# Side-chain substitutions in a nanobody against chemosensory protein 2

The target is chemosensory protein 2 from Tetrastichinae: MKVILFVFLAFYAVAAEQLYSDQYDYVDVSKILSDDALREEYYNCYMGTSPCLTADAQYFKEILPEAALTKCVKCTDKQKDNFQKIATWFTKNQPEKWDAYTKKAVEIYNQSQKAPE

The starting nanobody, numbered sequentially along its chain, is: QVQLVESGGGLVQPGGSLRLSCAASGFTFDEPVSGWFRQDPGKEREFVAALFEFGDHTAYADSVKGRFTISRDNAKNTLYLQMNNPKPEDTAVYYCARLVVRKTPSSITIKMYWGQGTQVTVSS

Computed backbone of the complex, before any changes:
């Protein structure tokens, strides 16, 4: 009984370690998108045109290029939902900014691939 | 094993056109993005164009927007770059790049594959 439970927990832990951290999954993306000033602050942080001033923004700046390019393959369920909300909002309301970010994400991700592996 | 084969490079006159091709073999995996980069000697590799699987979204470097078009033929598993109205500053080695995601129950791998490059020279 305990051996089967331990094997199941070890397998679950390995799968969870492949995903991005859920520590900022509490962030309300809908509120950010609806606030013009806050949305622009986050956008400029992710574009690298201004500093990321909050811990969640600093964390997501690091993972968003990979998440955007991989269709969020390493995302938690909450992060996948949030990414879809962001992508839908920008493609509908500010498609030129969406184009600029996806180009930036490719450039950032390509730069990171000079590391081993 | 993914292999990318680029073709279609060469000498082109300003105002002409050229089409680059990137045929892929060995794909059975998710490929969320593919694109083209270029490199002059002594410079960093520069983004040219990308095609994203979802939404048929494309992105272009400002220097090529309106002149170059990225497209894909899924039946031939081939990525294209149509280069219209090339300029001398478009002279570079052009590289095909394809991002491949492989997901199993126990692992996720993400790998960028590169072609060997094809020279494009735009005469003055």
């Amino acid at each position: 009984m305990k051996v089967i439970l331990f094997v199941f927990l070890a397998f679950y832990a390995v799968a969870a370690e492949q995903l991005y951290s859920d520590q900022y999954d509490y962030v309300d993306v809908s509120k950010i998108l609806s606030d013009d000033a806050l949305r622009e602050e986050y956008y400029n942080c992710y574009m690298g045109t201004s500093p990321c001033l909050t811990a969640d923004a600093q964390y997501f700046k690091e993972i968003l290029p990979e998440a955007a390019l991989t269709k969020c393959v390493k995302c938690t369920d909450k992060q996948k939902d949030n990414f879809q909300k962001i992508a839908t909002w920008f493609t509908k309301n500010q498609p030129e900014k969406w184009d600029a970010y996806t180009k930036k994400a490719v450039e950032i991700y390509n730069q990171s691939q000079k590391a081993p592996e | 094993q993914v292999q990318l084969v680029e073709s279609g490079g060469g000498l082109v006159q300003p105002g002409g056109s050229l089409r680059l091709s990137c045929a892929a073999s060995g794909f059975t995996f998710d490929e969320p993005v593919s694109g083209w980069f270029r490199q002059d000697p002594g410079k960093e590799r520069e983004f040219v164009a990308a095609l994203f699987e979802f939404g048929d979204h494309t992105a272009y470097a400002d220097s090529v927007k309106g002149r170059f078009t990225i497209s894909r033929d899924n039946a031939k598993n081939t990525l294209y770059l149509q280069m219209n109205n090339p300029k001398p500053e478009d002279t570079a080695v052009y590289y095909c790049a394809r991002l491949v995601v492989r997901k199993t129950p126990s692992s996720i791998t993400i790998k960028m594959y590169w072609g060997q490059g094809t020279q494009v020279t735009v005469s003055s």

None of these binders has been made or tested; all structures and binding effects are computed predictions.

## 1. F52W

Binder F52, in CDR2, rests against target helix residues L69, T102 and V106. F52W improves predicted engagement over the starting design and becomes the incumbent.

Tryptophan keeps T102 and V106, trades L69 for K71, and hydrogen-bonds to the target backbone at A68. The salt bridge to target K71 passes from binder E53 to D56, and binder F54 leaves K71. The larger ring and its NH donor, which phenylalanine lacks, may both contribute to the gain.

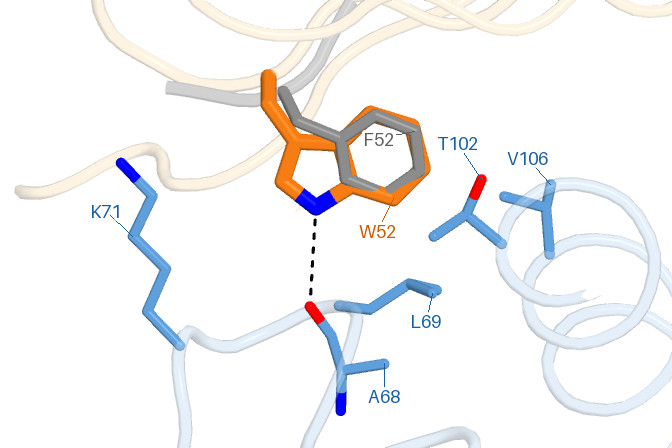
F52W, with the old side chain in gray, the new one in orange, and target A68, L69, K71, T102 and V106 in blue. Throughout, dashed lines are the polar contacts of just the one model drawn; only those that persist from model to model count as bonds in the text.

## 2. A50W

Binder A50, also in CDR2, only grazes target V106. With A50W applied, predicted binding is reduced, and the incumbent stays.

The new ring reaches target L69 and V106, and binder W114 picks up target P116. However, binder P32 loses L69 and T70, and binder V33 loses L69. Tryptophan here probably crowds CDR1 off the target.

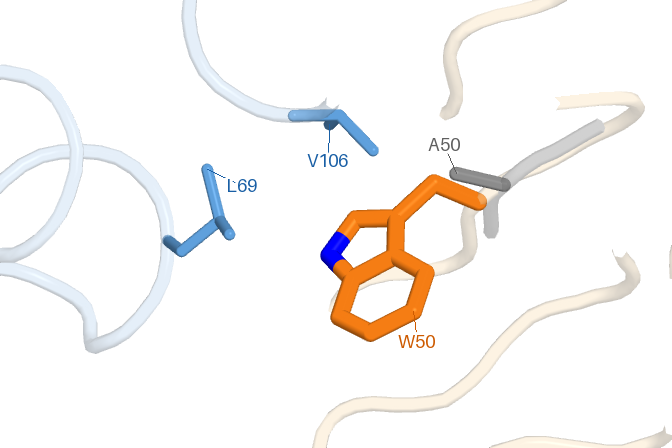
A50W beside target L69 and V106.

## 3. D56E

Binder D56, in CDR2, forms a salt bridge with K71 in a target loop. Against the incumbent, the D56E mutant roughly ties on predicted affinity and is not kept.

Glutamate makes the same bridge, and binder P32 gains contact with K71. The flexible lysine can presumably meet a carboxylate at either length.

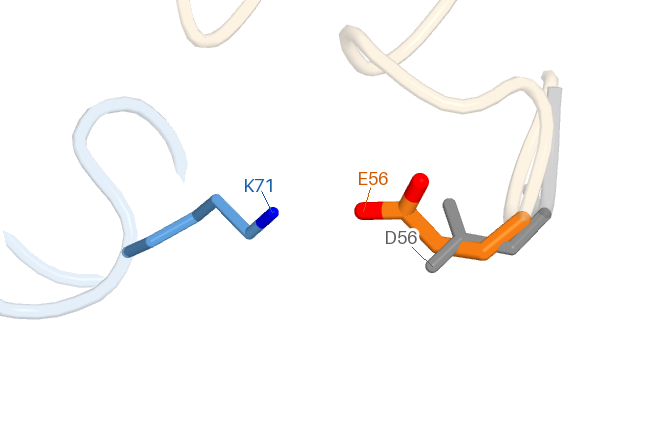
D56E beside target K71.

## 4. V101T

Binder V101, in CDR3, lies against target T70 and V73. Here V101T keeps predicted binding about steady, so valine stays.

Threonine holds both contacts. Binder P32 gains target K71, binder K103 hydrogen-bonds to the target backbone at V73, and binder W114 loses target N110. Threonine is nearly the same shape as valine, which likely explains why its hydroxyl is tolerated.

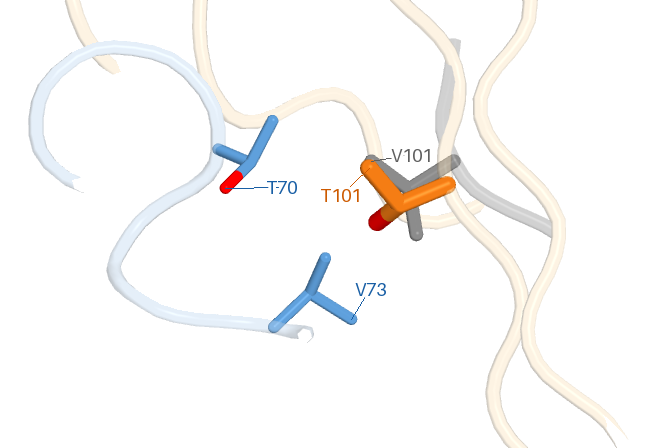
V101T beside target T70 and V73.

## 5. P32I

Binder P32, in CDR1, sits against target L69 and T70. The predicted effect of P32I is weaker engagement, and the incumbent stands.

Isoleucine retains only T70, and binder H57 loses its packing against target D99. Proline is compact and restrains the backbone, so it may position this loop in a way that an open hydrophobic chain cannot.

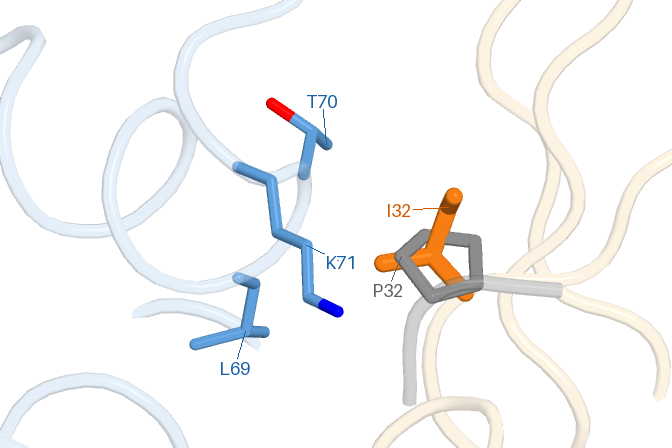
P32I beside target L69, T70 and K71.

## 6. S106G

Binder S106, in CDR3, has no lasting contact with the target. With S106G applied, binding is expected to be about maintained, and the substitution is not adopted.

The glycine backbone forms a hydrogen bond to target Q18. Such a bond at the edge of an interface competes with water, and it may be worth little.

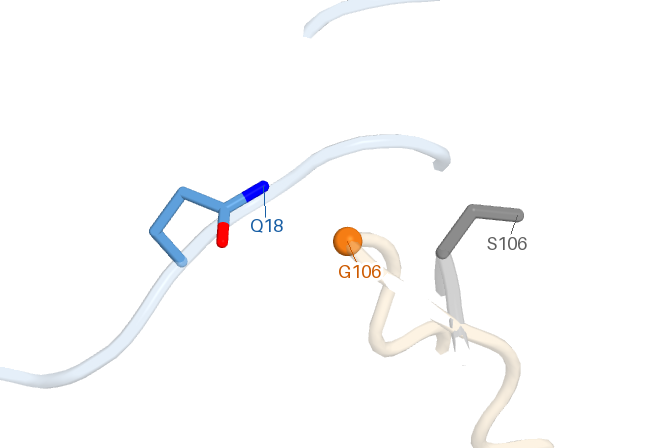
S106G beside target Q18.

## 7. I108Y

Binder I108, in CDR3, leans on target loop residues V73 and K74. The I108Y mutant loses to the incumbent on predicted affinity and is dropped.

Tyrosine keeps V73 but gives up K74, and the bridge from binder D56 to target K71 disappears. A branched aliphatic group probably fits this loop better than a long, flat ring.

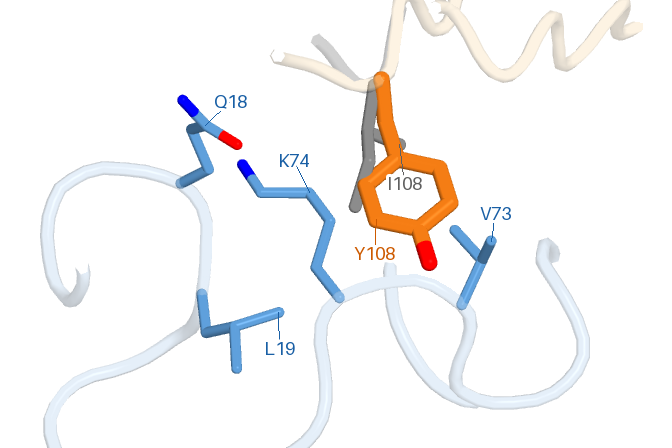
I108Y beside target Q18, L19, V73 and K74.

## 8. F29G

Binder F29, in CDR1, makes no persistent target contact. F29G leaves predicted binding about level, and the incumbent is unchanged.

Glycine makes no contact either. Binder D56 loses its bridge to target K71 and binder W114 loses target N110, which suggests that neither interaction is essential.

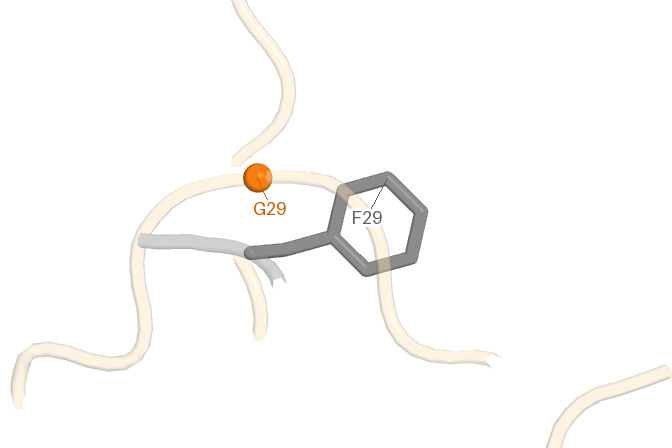
F29G, with no target residue near enough to draw.

## 9. V101E

This substitution returns to binder V101, which touches target T70 and V73. Predicted engagement falls sharply with V101E, and the mutant is discarded.

No reliable bound arrangement emerges, so there are no new contacts to inspect. Since threonine is tolerated, some polarity is evidently acceptable. The likely problem is glutamate's extra length and the cost of stripping water from its charge.

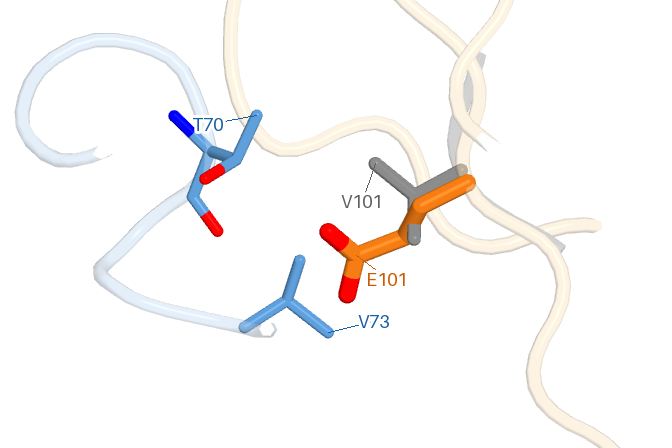
V101E with target T70 and V73.

## 10. G55A

Binder G55, in CDR2, has no stable contact with the target. With G55A applied, predicted binding is enhanced, and this mutant becomes the incumbent, carrying F52W with it.

Alanine has no stable contact of its own. Binder F54 regains target K71 and binder I108 reaches target Q18, while binder D56 loses its bridge to K71. Alanine permits fewer backbone conformations than glycine and may settle the loop, though the contacts alone do not establish the cause.

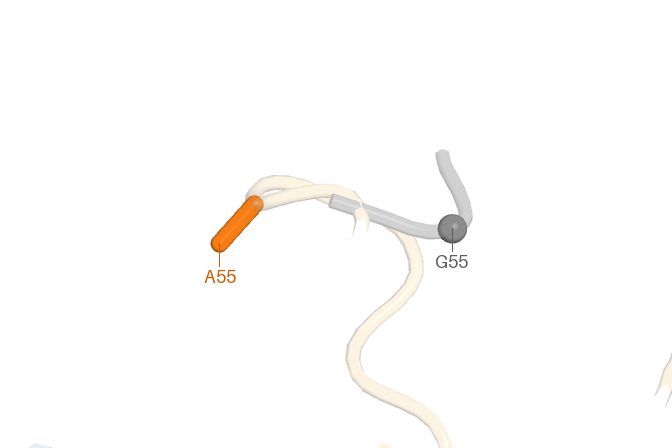
G55A, with the old binder laid onto the new pose and no target residue near enough to draw.

## 11. V33F

Binder V33, in CDR1, touches target L69. The V33F mutant beats the incumbent on predicted affinity and replaces it, joining F52W and G55A.

Phenylalanine spans target L69 and V106. Binder F54 gains target F83 and Q84, and binder framework residue F37 moves from target N110 to V106. The ring probably fills a hydrophobic gap and reseats its neighbours. Binder W52 loses its hydrogen bond to target A68, so that bond appears dispensable.

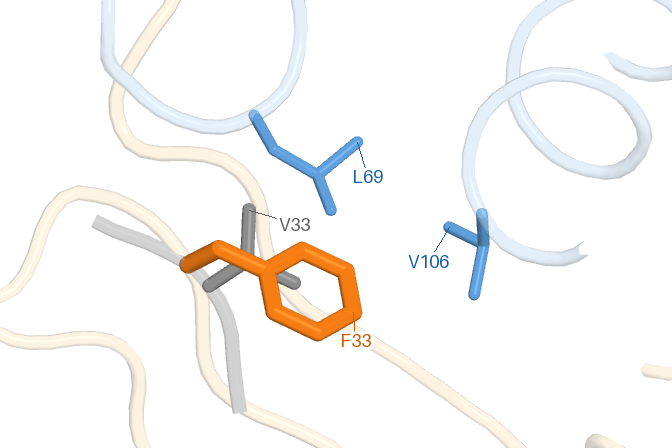
V33F beside target L69 and V106.

## 12. S106A

Binder S106 still has no regular partner on the target. Here S106A holds predicted binding roughly steady and is not carried forward.

Alanine just brushes target Q18. Serine, glycine and alanine all fare alike, suggesting that this peripheral position has little preference among small residues.

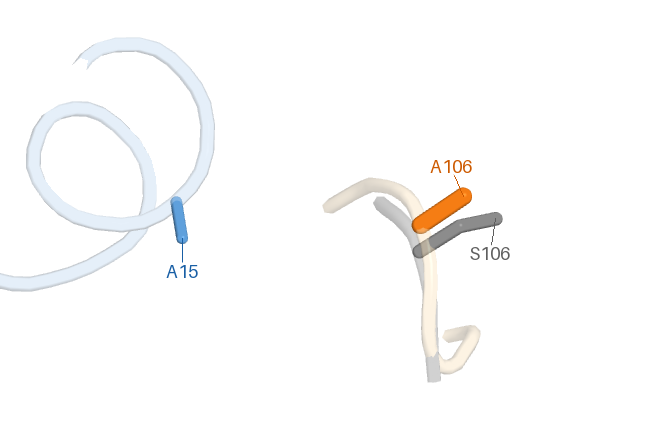
S106A near target A15.

## 13. P32L

Binder P32 continues to rest on target L69 and T70. The computed effect of P32L is a large drop in engagement, so proline stays.

Leucine holds no steady contact. Binder F54 comes away from target F83, Q84 and A87, while binder F37 regains target N110. Both leucine and isoleucine fall short here, which suggests that proline's shape and backbone restraint matter more than hydrophobic bulk.

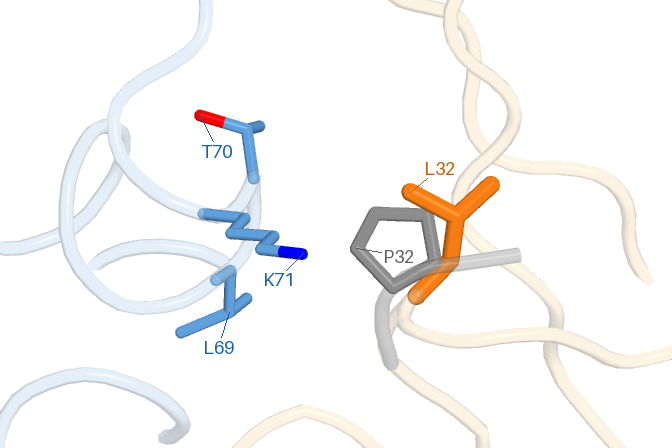
P32L with target L69, T70 and K71.

## 14. F33L

Binder F33 bridges target L69 and V106. With F33L applied, predicted binding is greatly reduced, and the incumbent remains.

Leucine reaches only L69, and binder F54 loses target F83, Q84 and A87. Binder F37 recovers target N110 and binder W52 recovers its bond to target A68, much as when valine held position 33. Both aliphatic residues seem too small to reach V106 and support the arrangement that phenylalanine allows.

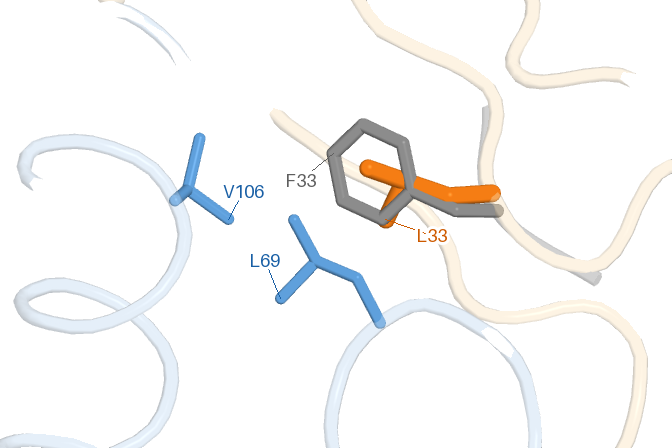
F33L with target L69 and V106.

## 15. E53G

In the incumbent, binder E53 of CDR2 lies along target K71 and again forms a salt bridge with it. The E53G mutant loses heavily on predicted affinity and is set aside.

Glycine has no lasting contact. Binder F54 loses target Q84 and W98, while binder F37 gains target N110. Removing the charge pair, removing the packing and loosening the backbone could each contribute, and this mutant cannot separate them.

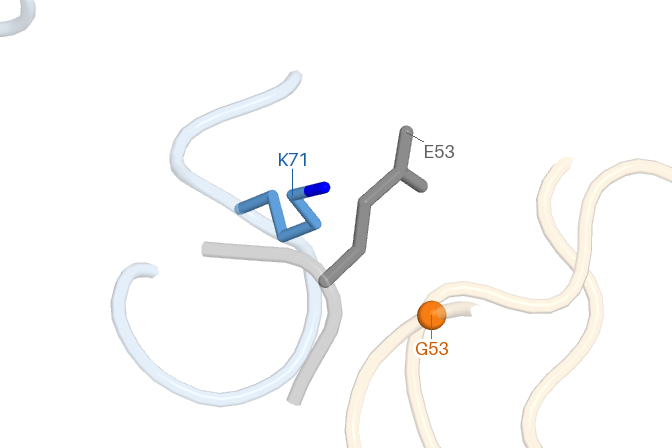
E53G with target K71.

## 16. F54L

Binder F54, in CDR2, nestles among target K71, F83, Q84, A87 and W98. F54L keeps predicted binding about the same, and phenylalanine is retained.

Leucine contacts target A68, F83 and W98. Binder H57 gains target D99 and binder L99 gains target T70, while binder I108 loses target Q18. This site seems to accept a sizeable hydrophobic group whether or not it is aromatic.

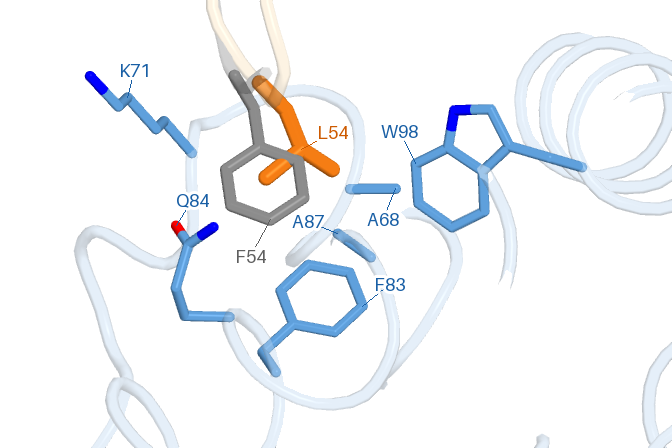
F54L among target A68, K71, F83, Q84, A87 and W98.

## 17. L99K

Binder L99, in CDR3, sits against target helix residues L69 and Y109. Predicted engagement is far lower with L99K, and the incumbent stands.

The mutant yields no dependable model of the complex. Lysine would presumably bury a positive charge against a largely nonpolar surface, with no acidic partner to compensate.

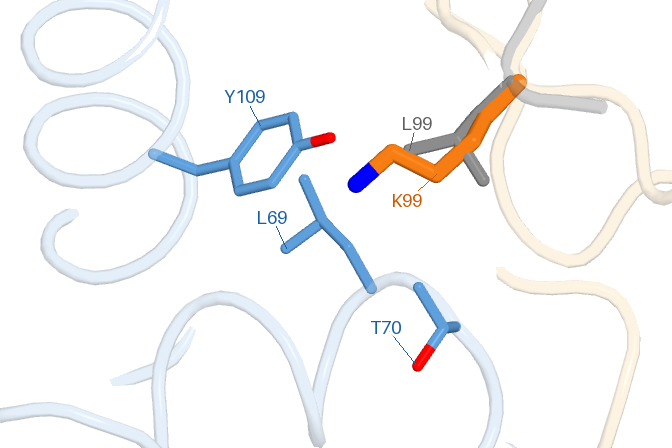
L99K laid onto the earlier design's pose, with target L69, T70 and Y109.

## What the target wants from a binder

The best design overall is V33F/F52W/G55A, which is predicted to bind far better than the starting nanobody.

Its sequence is: QVQLVESGGGLVQPGGSLRLSCAASGFTFDEPFSGWFRQDPGKEREFVAALWEFADHTAYADSVKGRFTISRDNAKNTLYLQMNNPKPEDTAVYYCARLVVRKTPSSITIKMYWGQGTQVTVSS

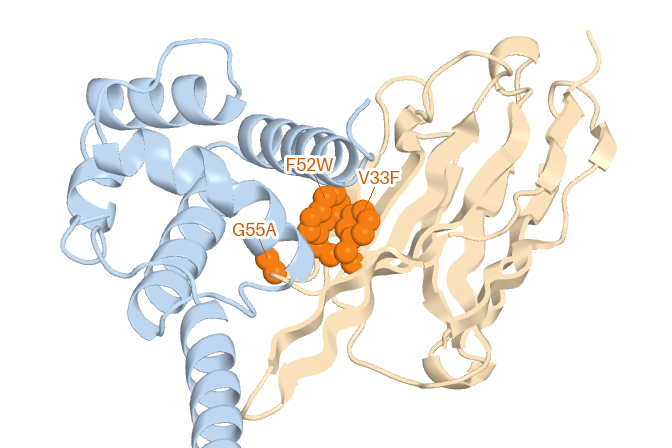
The final complex, with the target in pale blue, the binder in pale orange, and the side chains that differ from the start as orange spheres.

The predictions favor hydrophobic cover over target L69 and V106. On the binder, that means phenylalanine at 33, tryptophan at 52 and leucine at 99, with proline at 32 against target L69 and T70. In CDR2 they favor glutamate at 53 for target K71, phenylalanine or leucine at 54 for target F83 and W98, and alanine over glycine at 55.

Along target V73 and K74, branched side chains are favored: valine or threonine at binder 101 and isoleucine at 108. Binder I110 also covers this stretch, H57 hydrogen-bonds to target T102, and framework residues D62 and K65 pair with target K103 and D99, respectively, but none of these is varied. Binder positions 29, 56 and 106 tolerate the substitutions tried.

The predictions disfavor lysine at binder 99, glutamate at 101, large rings at 50 or 108, aliphatic replacements for P32 or F33, and glycine at 53. Added bulk appears to help where it fills a gap while leaving the neighbouring loops well seated on the target.